Scientist: The target is a DUF2948 domain-containing protein from Candidatus Pelagibacterales, possibly just one domain of it: MKLNAIDTEELKIIATVLQDGLIEVNDVKYLPSIRTFVVMITRFMWEEKIVNKTNYRTKAVLVFEDVLAAHARNIDQMDKAKVLELLTFNFYYNKSKNIEIELLFNNDATIKLETEVVQAKLEDQGEPWTVDEINKNNDT

The starting antibody Fv is: VH: QVQLVQSGGGVVQPGRSLKLSCLASGYTITDSLMNWVKQRPGRGLEWIGRIDPDTGKTHYNQDFKDRFTISRDKSKNTLYLQMNSLRPEDTAVYYCARLLDTALGDWGQGTLVTVSS VL: DIQMTQSPSTLSASVGDRVTITCKASENFINGLSWYQQKPGKAPKLLIYGASNLQTGVPSRFSGSGSGTDFTLTISSLQPDDFATYYCGQLAALPVTFGQGTKVEVK

Co-folded model of the target and the binder:
């Protein structure tokens, strides 16, 4: 799967595709030098579940461009193996007319990106693999 | 070897303008976001702003936005700081600095600006 | 704006001492904190990036730790070359902000 988003409606599509995606803290990077935020996500392949009733996961890379700021909440970046479950995105315009994009995770963890425009890409990496079902209590 | 060589400082009267230069060598200036940082005597570091030298796009600390302008000349591999309507509180050492990955990894030697009547 | 608060403002120490400097951010951010050393009449020098990564050419007696909003720079055994002013800084959000500095001076 390869998706691009240049507005908030297209970004909502990416958010839907990434629902219940799993992210290791170590796979979250913000490179202010090139204004780029990158994360590797183990996404659940909802499209395969709906069409073929199969439970697959695959690695995907999510990239945001034109990122001016990357804030965090309730994320210990030294706990590199910690797994966060992506719930959804939230978006709004701030007083500077820049876009606030919030990645909302389980346990009240949040990454908030300030961007001047919506420019996001999602691309699957490698081959999918089977899983039993969506794990609601990963490593409890 | 990366070097940032600064020039253009001096003593000026209040209300005057001054343009600082930062010449880059050992890399092409368009490869990195470039920053200006102010340090008043005996004081800490204050970020002025930055420029993407490839596109010319700038972002400023709001405290400097109205009087200071960051620019560059790609053909001369040089970064500039234009300072207008100078005040005595602008008396400081001014640094250019290269953003590498997540931090300011390369710094110029600093340029002293003295605003005095 | 992310405010960076260092402590202590001034620290008196002897050669061989273990020195610890702290930096608190007003909010959490991605990428961790950077640490800089500055000697009188000289430009700042990057020591630590991403909270704990030692910059090339920096002695191993320097180390950084911390996460979230609380960060620490440690000098395991202070050397004569280490008397200087130290700054923390964050570049994860605009405006870029620095701590007010910590002067390490001879006891």

Where do they meet?

Colleague: On target strands that include Val28 to Leu31, Arg35, Phe37 and Leu68 to Ala72, with loops contributing Pro32, Ser33, Ile75, Gln77, Met78 and Glu116. Numbering is sequential along each chain, and antibody residues are marked VH or VL. All structures and binding outcomes here are computed, not measured. Each candidate is compared with the parent sequence, the best design up to that point.

Scientist: What does alanine in place of VL Ile30 do?

Colleague: Predicted affinity falls sharply. In the parent sequence, this CDR-L1 isoleucine nestles against target Val28, Tyr30, Ala70, Ala72 and Ile111, and its backbone hydrogen-bonds to that of Ala70. The candidate has no reliable bound pose, probably because a methyl group leaves that hydrophobic space unfilled.

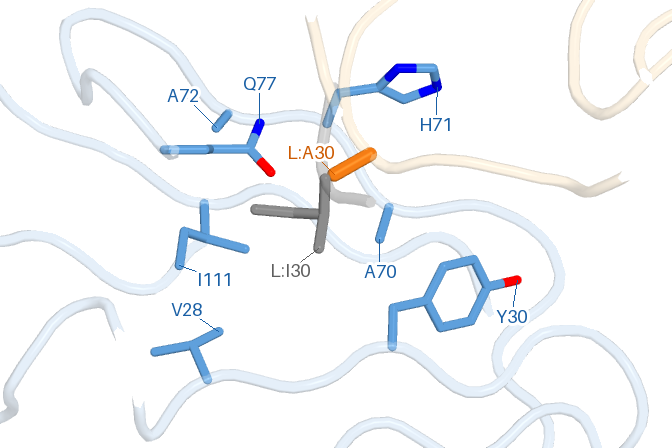
Alanine in place of VL Ile30 near target Val28, Tyr30, Ala70 and Ala72, with the old side chain gray, the new one orange and target residues blue. The close-ups each come from a single predicted structure, whose polar contacts are dashed; the text follows the consensus of the predictions, so the two can differ.

Scientist: What about histidine in place of VH Arg50, tyrosine in place of VH Lys57 and methionine in place of VH Asp101?

Colleague: That candidate ranks far worse, and its placement is uncertain. Arg50 and Asp101 only graze the target around Pro32, whereas Lys57 forms a salt bridge with target Glu116 that tyrosine cannot reproduce. That loss may matter, but the changes can't be separated.

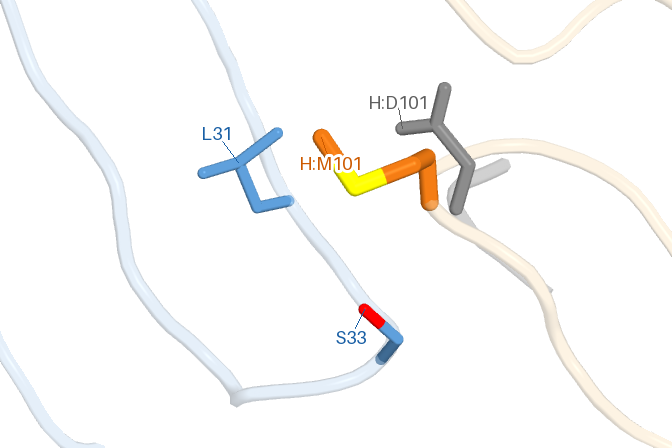
Methionine in place of VH Asp101, with target Leu31 and Ser33.

Scientist: And valine in place of VH Leu100, in CDR-H3?

Colleague: It is a better predicted binder and becomes the parent sequence. The leucine has no consistent target contact, and valine merely brushes target Ser33, which explains little. The effect may be indirect, since neighboring VH Asp101 now hydrogen-bonds to Ser33 through its backbone.

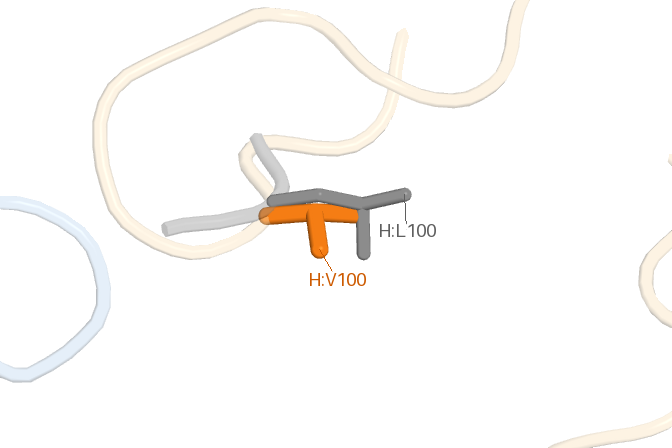
Valine in place of VH Leu100, with no target residue near enough to draw.

Scientist: How does threonine in place of VL Ile30 fare?

Colleague: It is computed to be strongly unfavorable, with no dependable pose. The isoleucine's hydrophobic neighbors now also include target Phe37. Threonine keeps the beta branch but is shorter and carries a hydroxyl, which probably suits such nonpolar surroundings poorly.

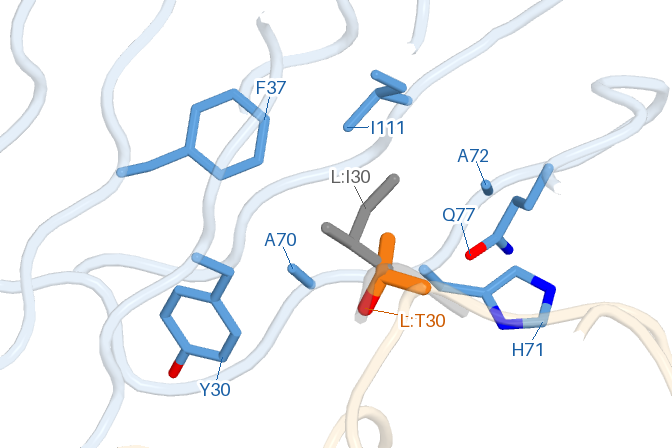
Threonine in place of VL Ile30, with target Tyr30, Phe37, Ala70 and Ala72.

Scientist: Suppose we have tyrosine in place of VL Ala93.

Colleague: Predicted affinity drops steeply. This CDR-L3 alanine rests against target His71, right beside the backbone hydrogen bond between VL Ala92 and target Ala70. No trustworthy complex emerges with tyrosine, perhaps because the ring has no room where the chains run so close.

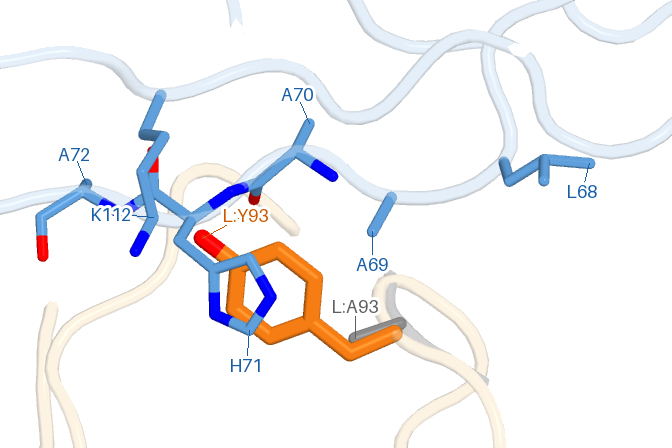
Tyrosine in place of VL Ala93, laid onto the parent sequence's pose, near target Ala69, Ala70 and His71.

Scientist: What if we combine arginine in place of VH Leu33, serine in place of VH Asp101 and threonine in place of VL Ile30?

Colleague: The result is a much poorer predicted binder, without a settled pose. Leu33, in CDR-H1, lies against target Ser33 and Arg35, so arginine there could bring like charges together. But the threonine is very unfavorable by itself, so we learn little about either VH change.

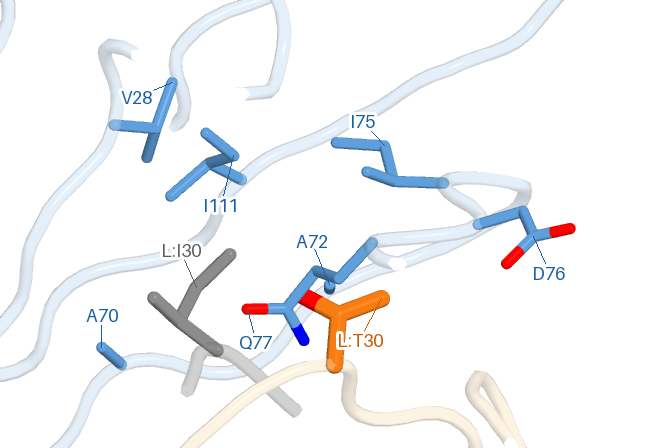
Threonine in place of VL Ile30, laid onto the parent sequence's pose, near target Val28, Ala70, Ala72 and Ile111.

Scientist: Take serine in place of VH Asp101, methionine in place of VL Asn31 and glycine in place of VL Ala92.

Colleague: Together they rank far worse, and the binding mode is unresolved. Asn31 packs against target Tyr30 and hydrogen-bonds to its backbone, a bond methionine's side chain cannot replace. Glycine might loosen the backbone pairing with target Ala70, and serine alters the residue bonded to target Ser33. Any of these could contribute.

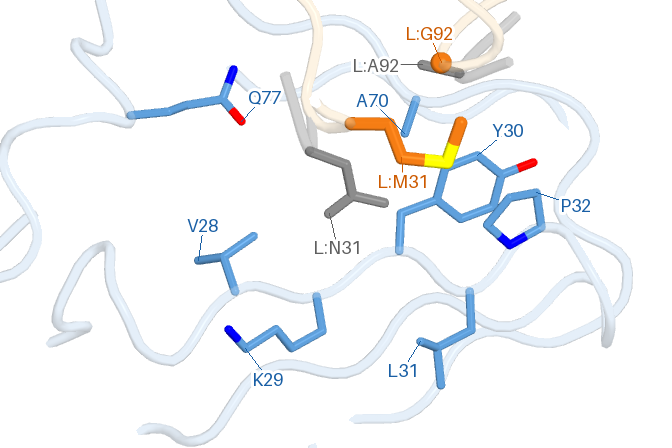
Methionine in place of VL Asn31 and glycine in place of VL Ala92, with target Tyr30, Pro32, Ala70 and Gln77.

Scientist: What happens with leucine in place of VL Ile30?

Colleague: Predicted affinity falls a long way, and no convincing pose remains. Leucine matches isoleucine in size and hydrophobicity but branches one carbon farther out. That suggests the space between target Val28, Tyr30, Phe37 and Ala70 selects for shape as well as nonpolar character.

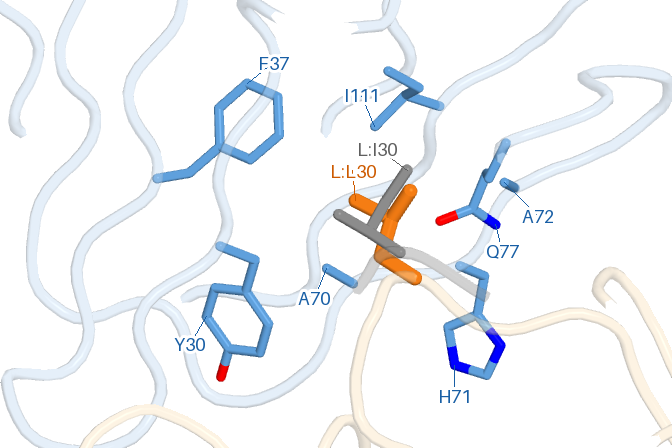
Leucine in place of VL Ile30, with target Tyr30, Phe37, Ala70 and Ala72.

Scientist: And phenylalanine in place of VH Leu33?

Colleague: That change is computed to be very unfavorable. Leucine fits against target Ser33 and Arg35, while the candidate can't be placed with confidence. An aromatic ring can stack on arginine in principle, but here it may be too large or rigid.

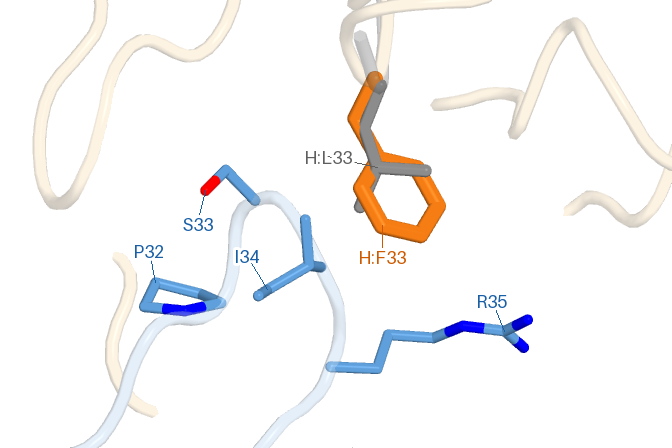
Phenylalanine in place of VH Leu33, with target Pro32, Ser33 and Arg35.

Scientist: How about arginine in place of VH Asp101?

Colleague: It ranks much worse, with no reliable pose. Asp101 bonds to target Ser33 through its backbone, which arginine also has, so the contacts don't explain this directly. A longer side chain of opposite charge may disturb the loop that presents that backbone.

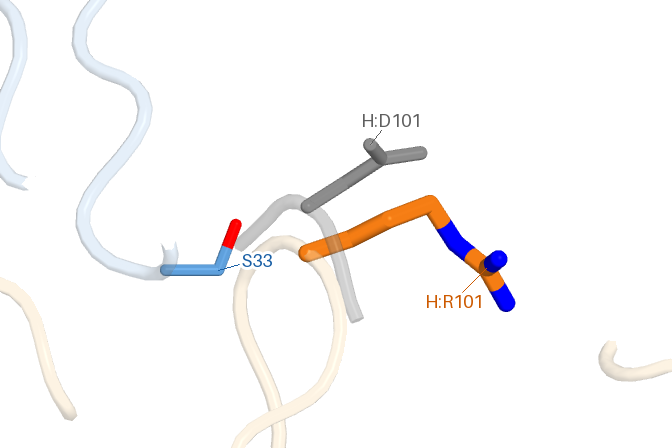
Arginine in place of VH Asp101, with target Ser33.

Scientist: What does histidine in place of VH Leu33 give?

Colleague: A far poorer predicted binder. Leucine's packing on target Ser33 and Arg35 gives way to an ill-defined complex. Histidine is smaller and more polar than phenylalanine yet fares similarly, hinting that flat rings don't suit this spot.

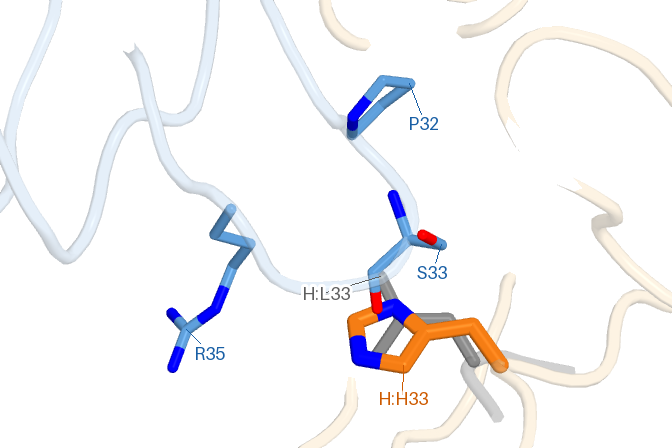
Histidine in place of VH Leu33, with target Pro32, Ser33 and Arg35.

Scientist: Consider phenylalanine in place of VL Ile30.

Colleague: Predicted affinity again falls sharply, and the pose is uncertain. The ring probably crowds the space that isoleucine fills beside target Tyr30 and Phe37. With smaller, polar, isomeric and larger replacements all ranking far worse, a close steric fit is the likeliest reading.

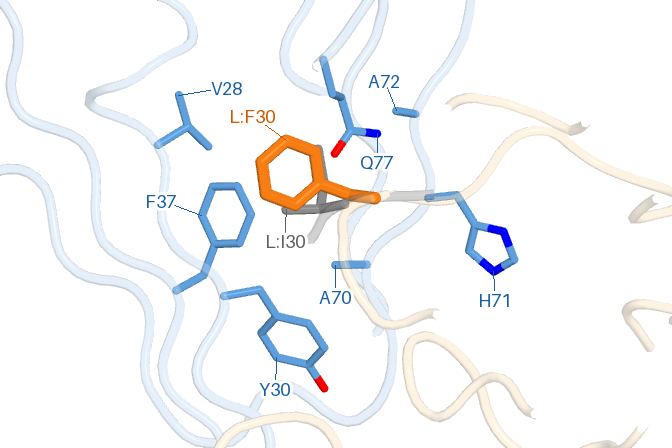
Phenylalanine in place of VL Ile30, with target Val28, Tyr30, Phe37 and Ala70.

Scientist: And isoleucine in place of VH Leu33?

Colleague: It ranks worse, though less severely than the rings. Isoleucine packs against target Ser33 and Arg35 just as leucine does, so the contacts don't account for the drop. Aliphatic character seems to preserve the pose, while the position of the branch may affect the fit.

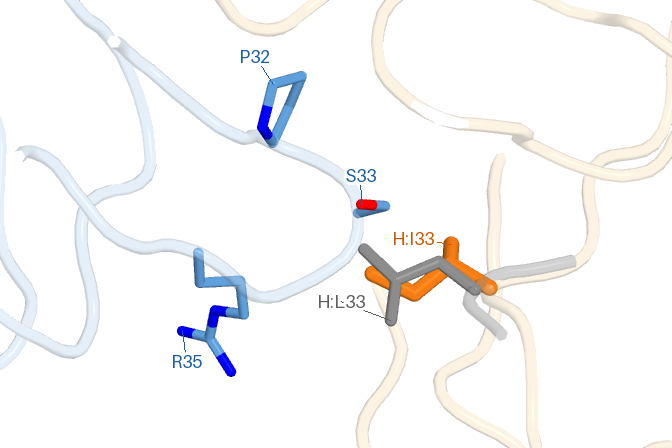
Isoleucine in place of VH Leu33, with target Pro32, Ser33 and Arg35.

Scientist: What about lysine in place of VH Thr58, alanine in place of VH Gly105 and threonine in place of VL Ser52?

Colleague: Predicted affinity rises, and all three join the parent sequence. Neither VH position contacts the target consistently, before or after. In CDR-L2, serine only skims target Met78, whereas threonine packs against it, plausibly helped by its extra methyl. Still, no candidate isolates that change, so the credit belongs to the set.

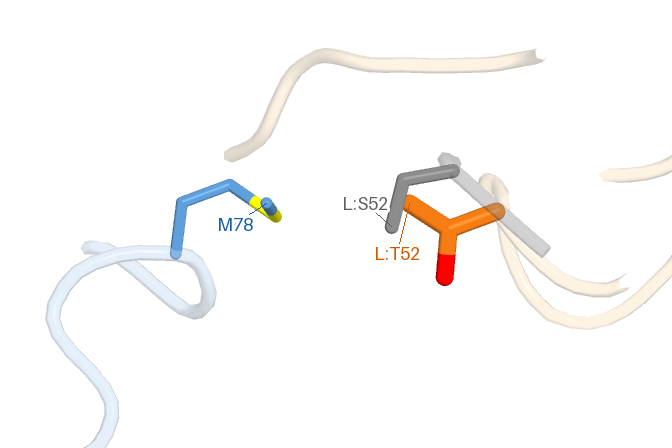
Threonine in place of VL Ser52, with target Met78.

Scientist: Now take lysine in place of VH Asp101, leucine in place of VH Thr102 and methionine in place of VL Phe29.

Colleague: The combination is computed to be strongly unfavorable and yields no dependable pose. In the parent sequence, Thr102 rests on target Pro32, while the backbones of Asp101 and Phe29 bond to target Ser33 and Gln77, respectively. Lysine repeats the charge reversal seen with arginine, but the other changes may contribute too.

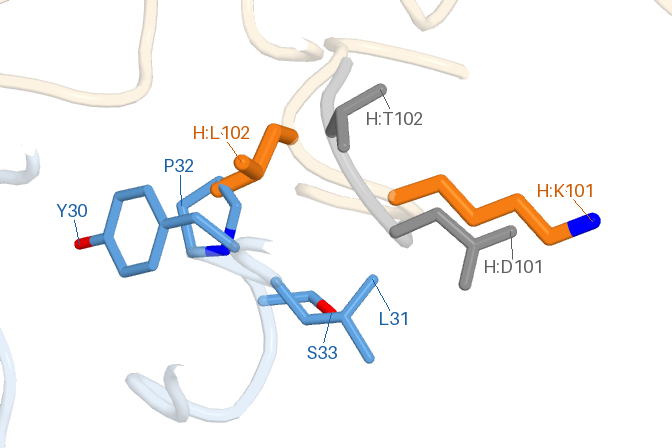
Lysine in place of VH Asp101 and leucine in place of VH Thr102, laid onto the parent sequence's pose, near target Leu31, Pro32 and Ser33.

Scientist: How does alanine in place of VL Gly32 do?

Colleague: It is a far better predicted binder and becomes the parent sequence. Glycine has no steady target contact, but alanine packs against target Pro32. Its methyl probably fills a small gap beside the proline ring, and may also steady CDR-L1. Elsewhere, VL Glu27 takes over from VL Ile2 in packing on target His71, VH Leu33 stops packing on target Arg35, and VL Ile30 stops packing on target Ile111.

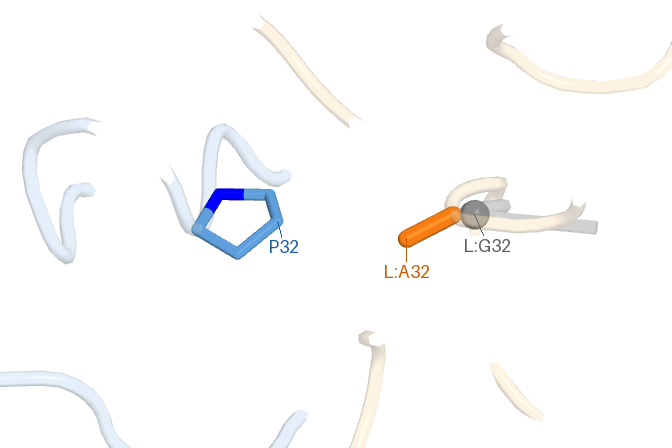
Alanine in place of VL Gly32, with target Pro32.

Scientist: And histidine in place of VL Asn28?

Colleague: Predicted affinity falls. Both residues pack on target Ala72, pair with its backbone and hydrogen-bond to target Gln77. Histidine gains a bond from its own backbone to target His71 but loses asparagine's bond to the backbone of target Ile75. The compact amide seems better shaped for this polar niche.

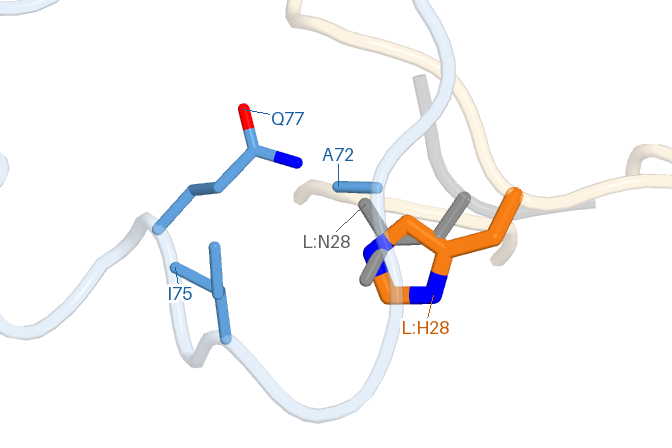
Histidine in place of VL Asn28, with target Ala72, Ile75 and Gln77.

Scientist: Which design is best overall?

Colleague: The one carrying VH Lys58, Val100 and Ala105 with VL Ala32 and Thr52. It ranks far better than the start, and its interface is predicted with confidence: VH: QVQLVQSGGGVVQPGRSLKLSCLASGYTITDSLMNWVKQRPGRGLEWIGRIDPDTGKKHYNQDFKDRFTISRDKSKNTLYLQMNSLRPEDTAVYYCARLVDTALADWGQGTLVTVSS VL: DIQMTQSPSTLSASVGDRVTITCKASENFINALSWYQQKPGKAPKLLIYGATNLQTGVPSRFSGSGSGTDFTLTISSLQPDDFATYYCGQLAALPVTFGQGTKVEVK

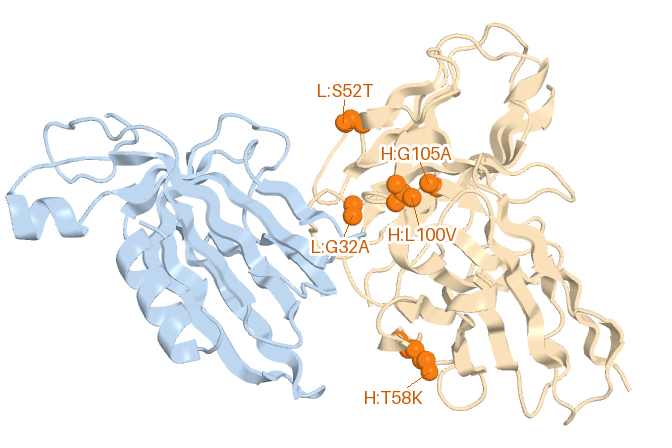
The whole final complex, with the target pale blue, the binder pale orange and side chains that differ from the start as orange spheres.

Scientist: So what does this target want from a binder?

Colleague: The predictions favor a closely fitted CDR-L1: isoleucine at VL 30 against target Val28, Tyr30, Phe37 and Ala70, asparagine's amide at VL 28 reaching the target Ile75 backbone, and alanine's methyl at VL 32 on target Pro32. They also favor keeping VL Ala93 small, beside the backbone pairing of VL Ala92 with target Ala70.

In VH, they favor leucine at 33, valine at 100 and aspartate at 101, whose backbone holds target Ser33. The modelled interface also has salt bridges from VH Asp52 to target Arg35 and from VH Lys57 to target Glu116, plus VL Asn31 on target Tyr30 and VH His59 and VL Leu94 on target Leu68, though none of these is tested alone.

They disfavor rings at VH 33 and at VL 28, 30 and 93, a long positive side chain at VH 101, and even swapping leucine and isoleucine at VL 30 or VH 33. The predicted gains come from modest changes at positions with little or no previous target contact.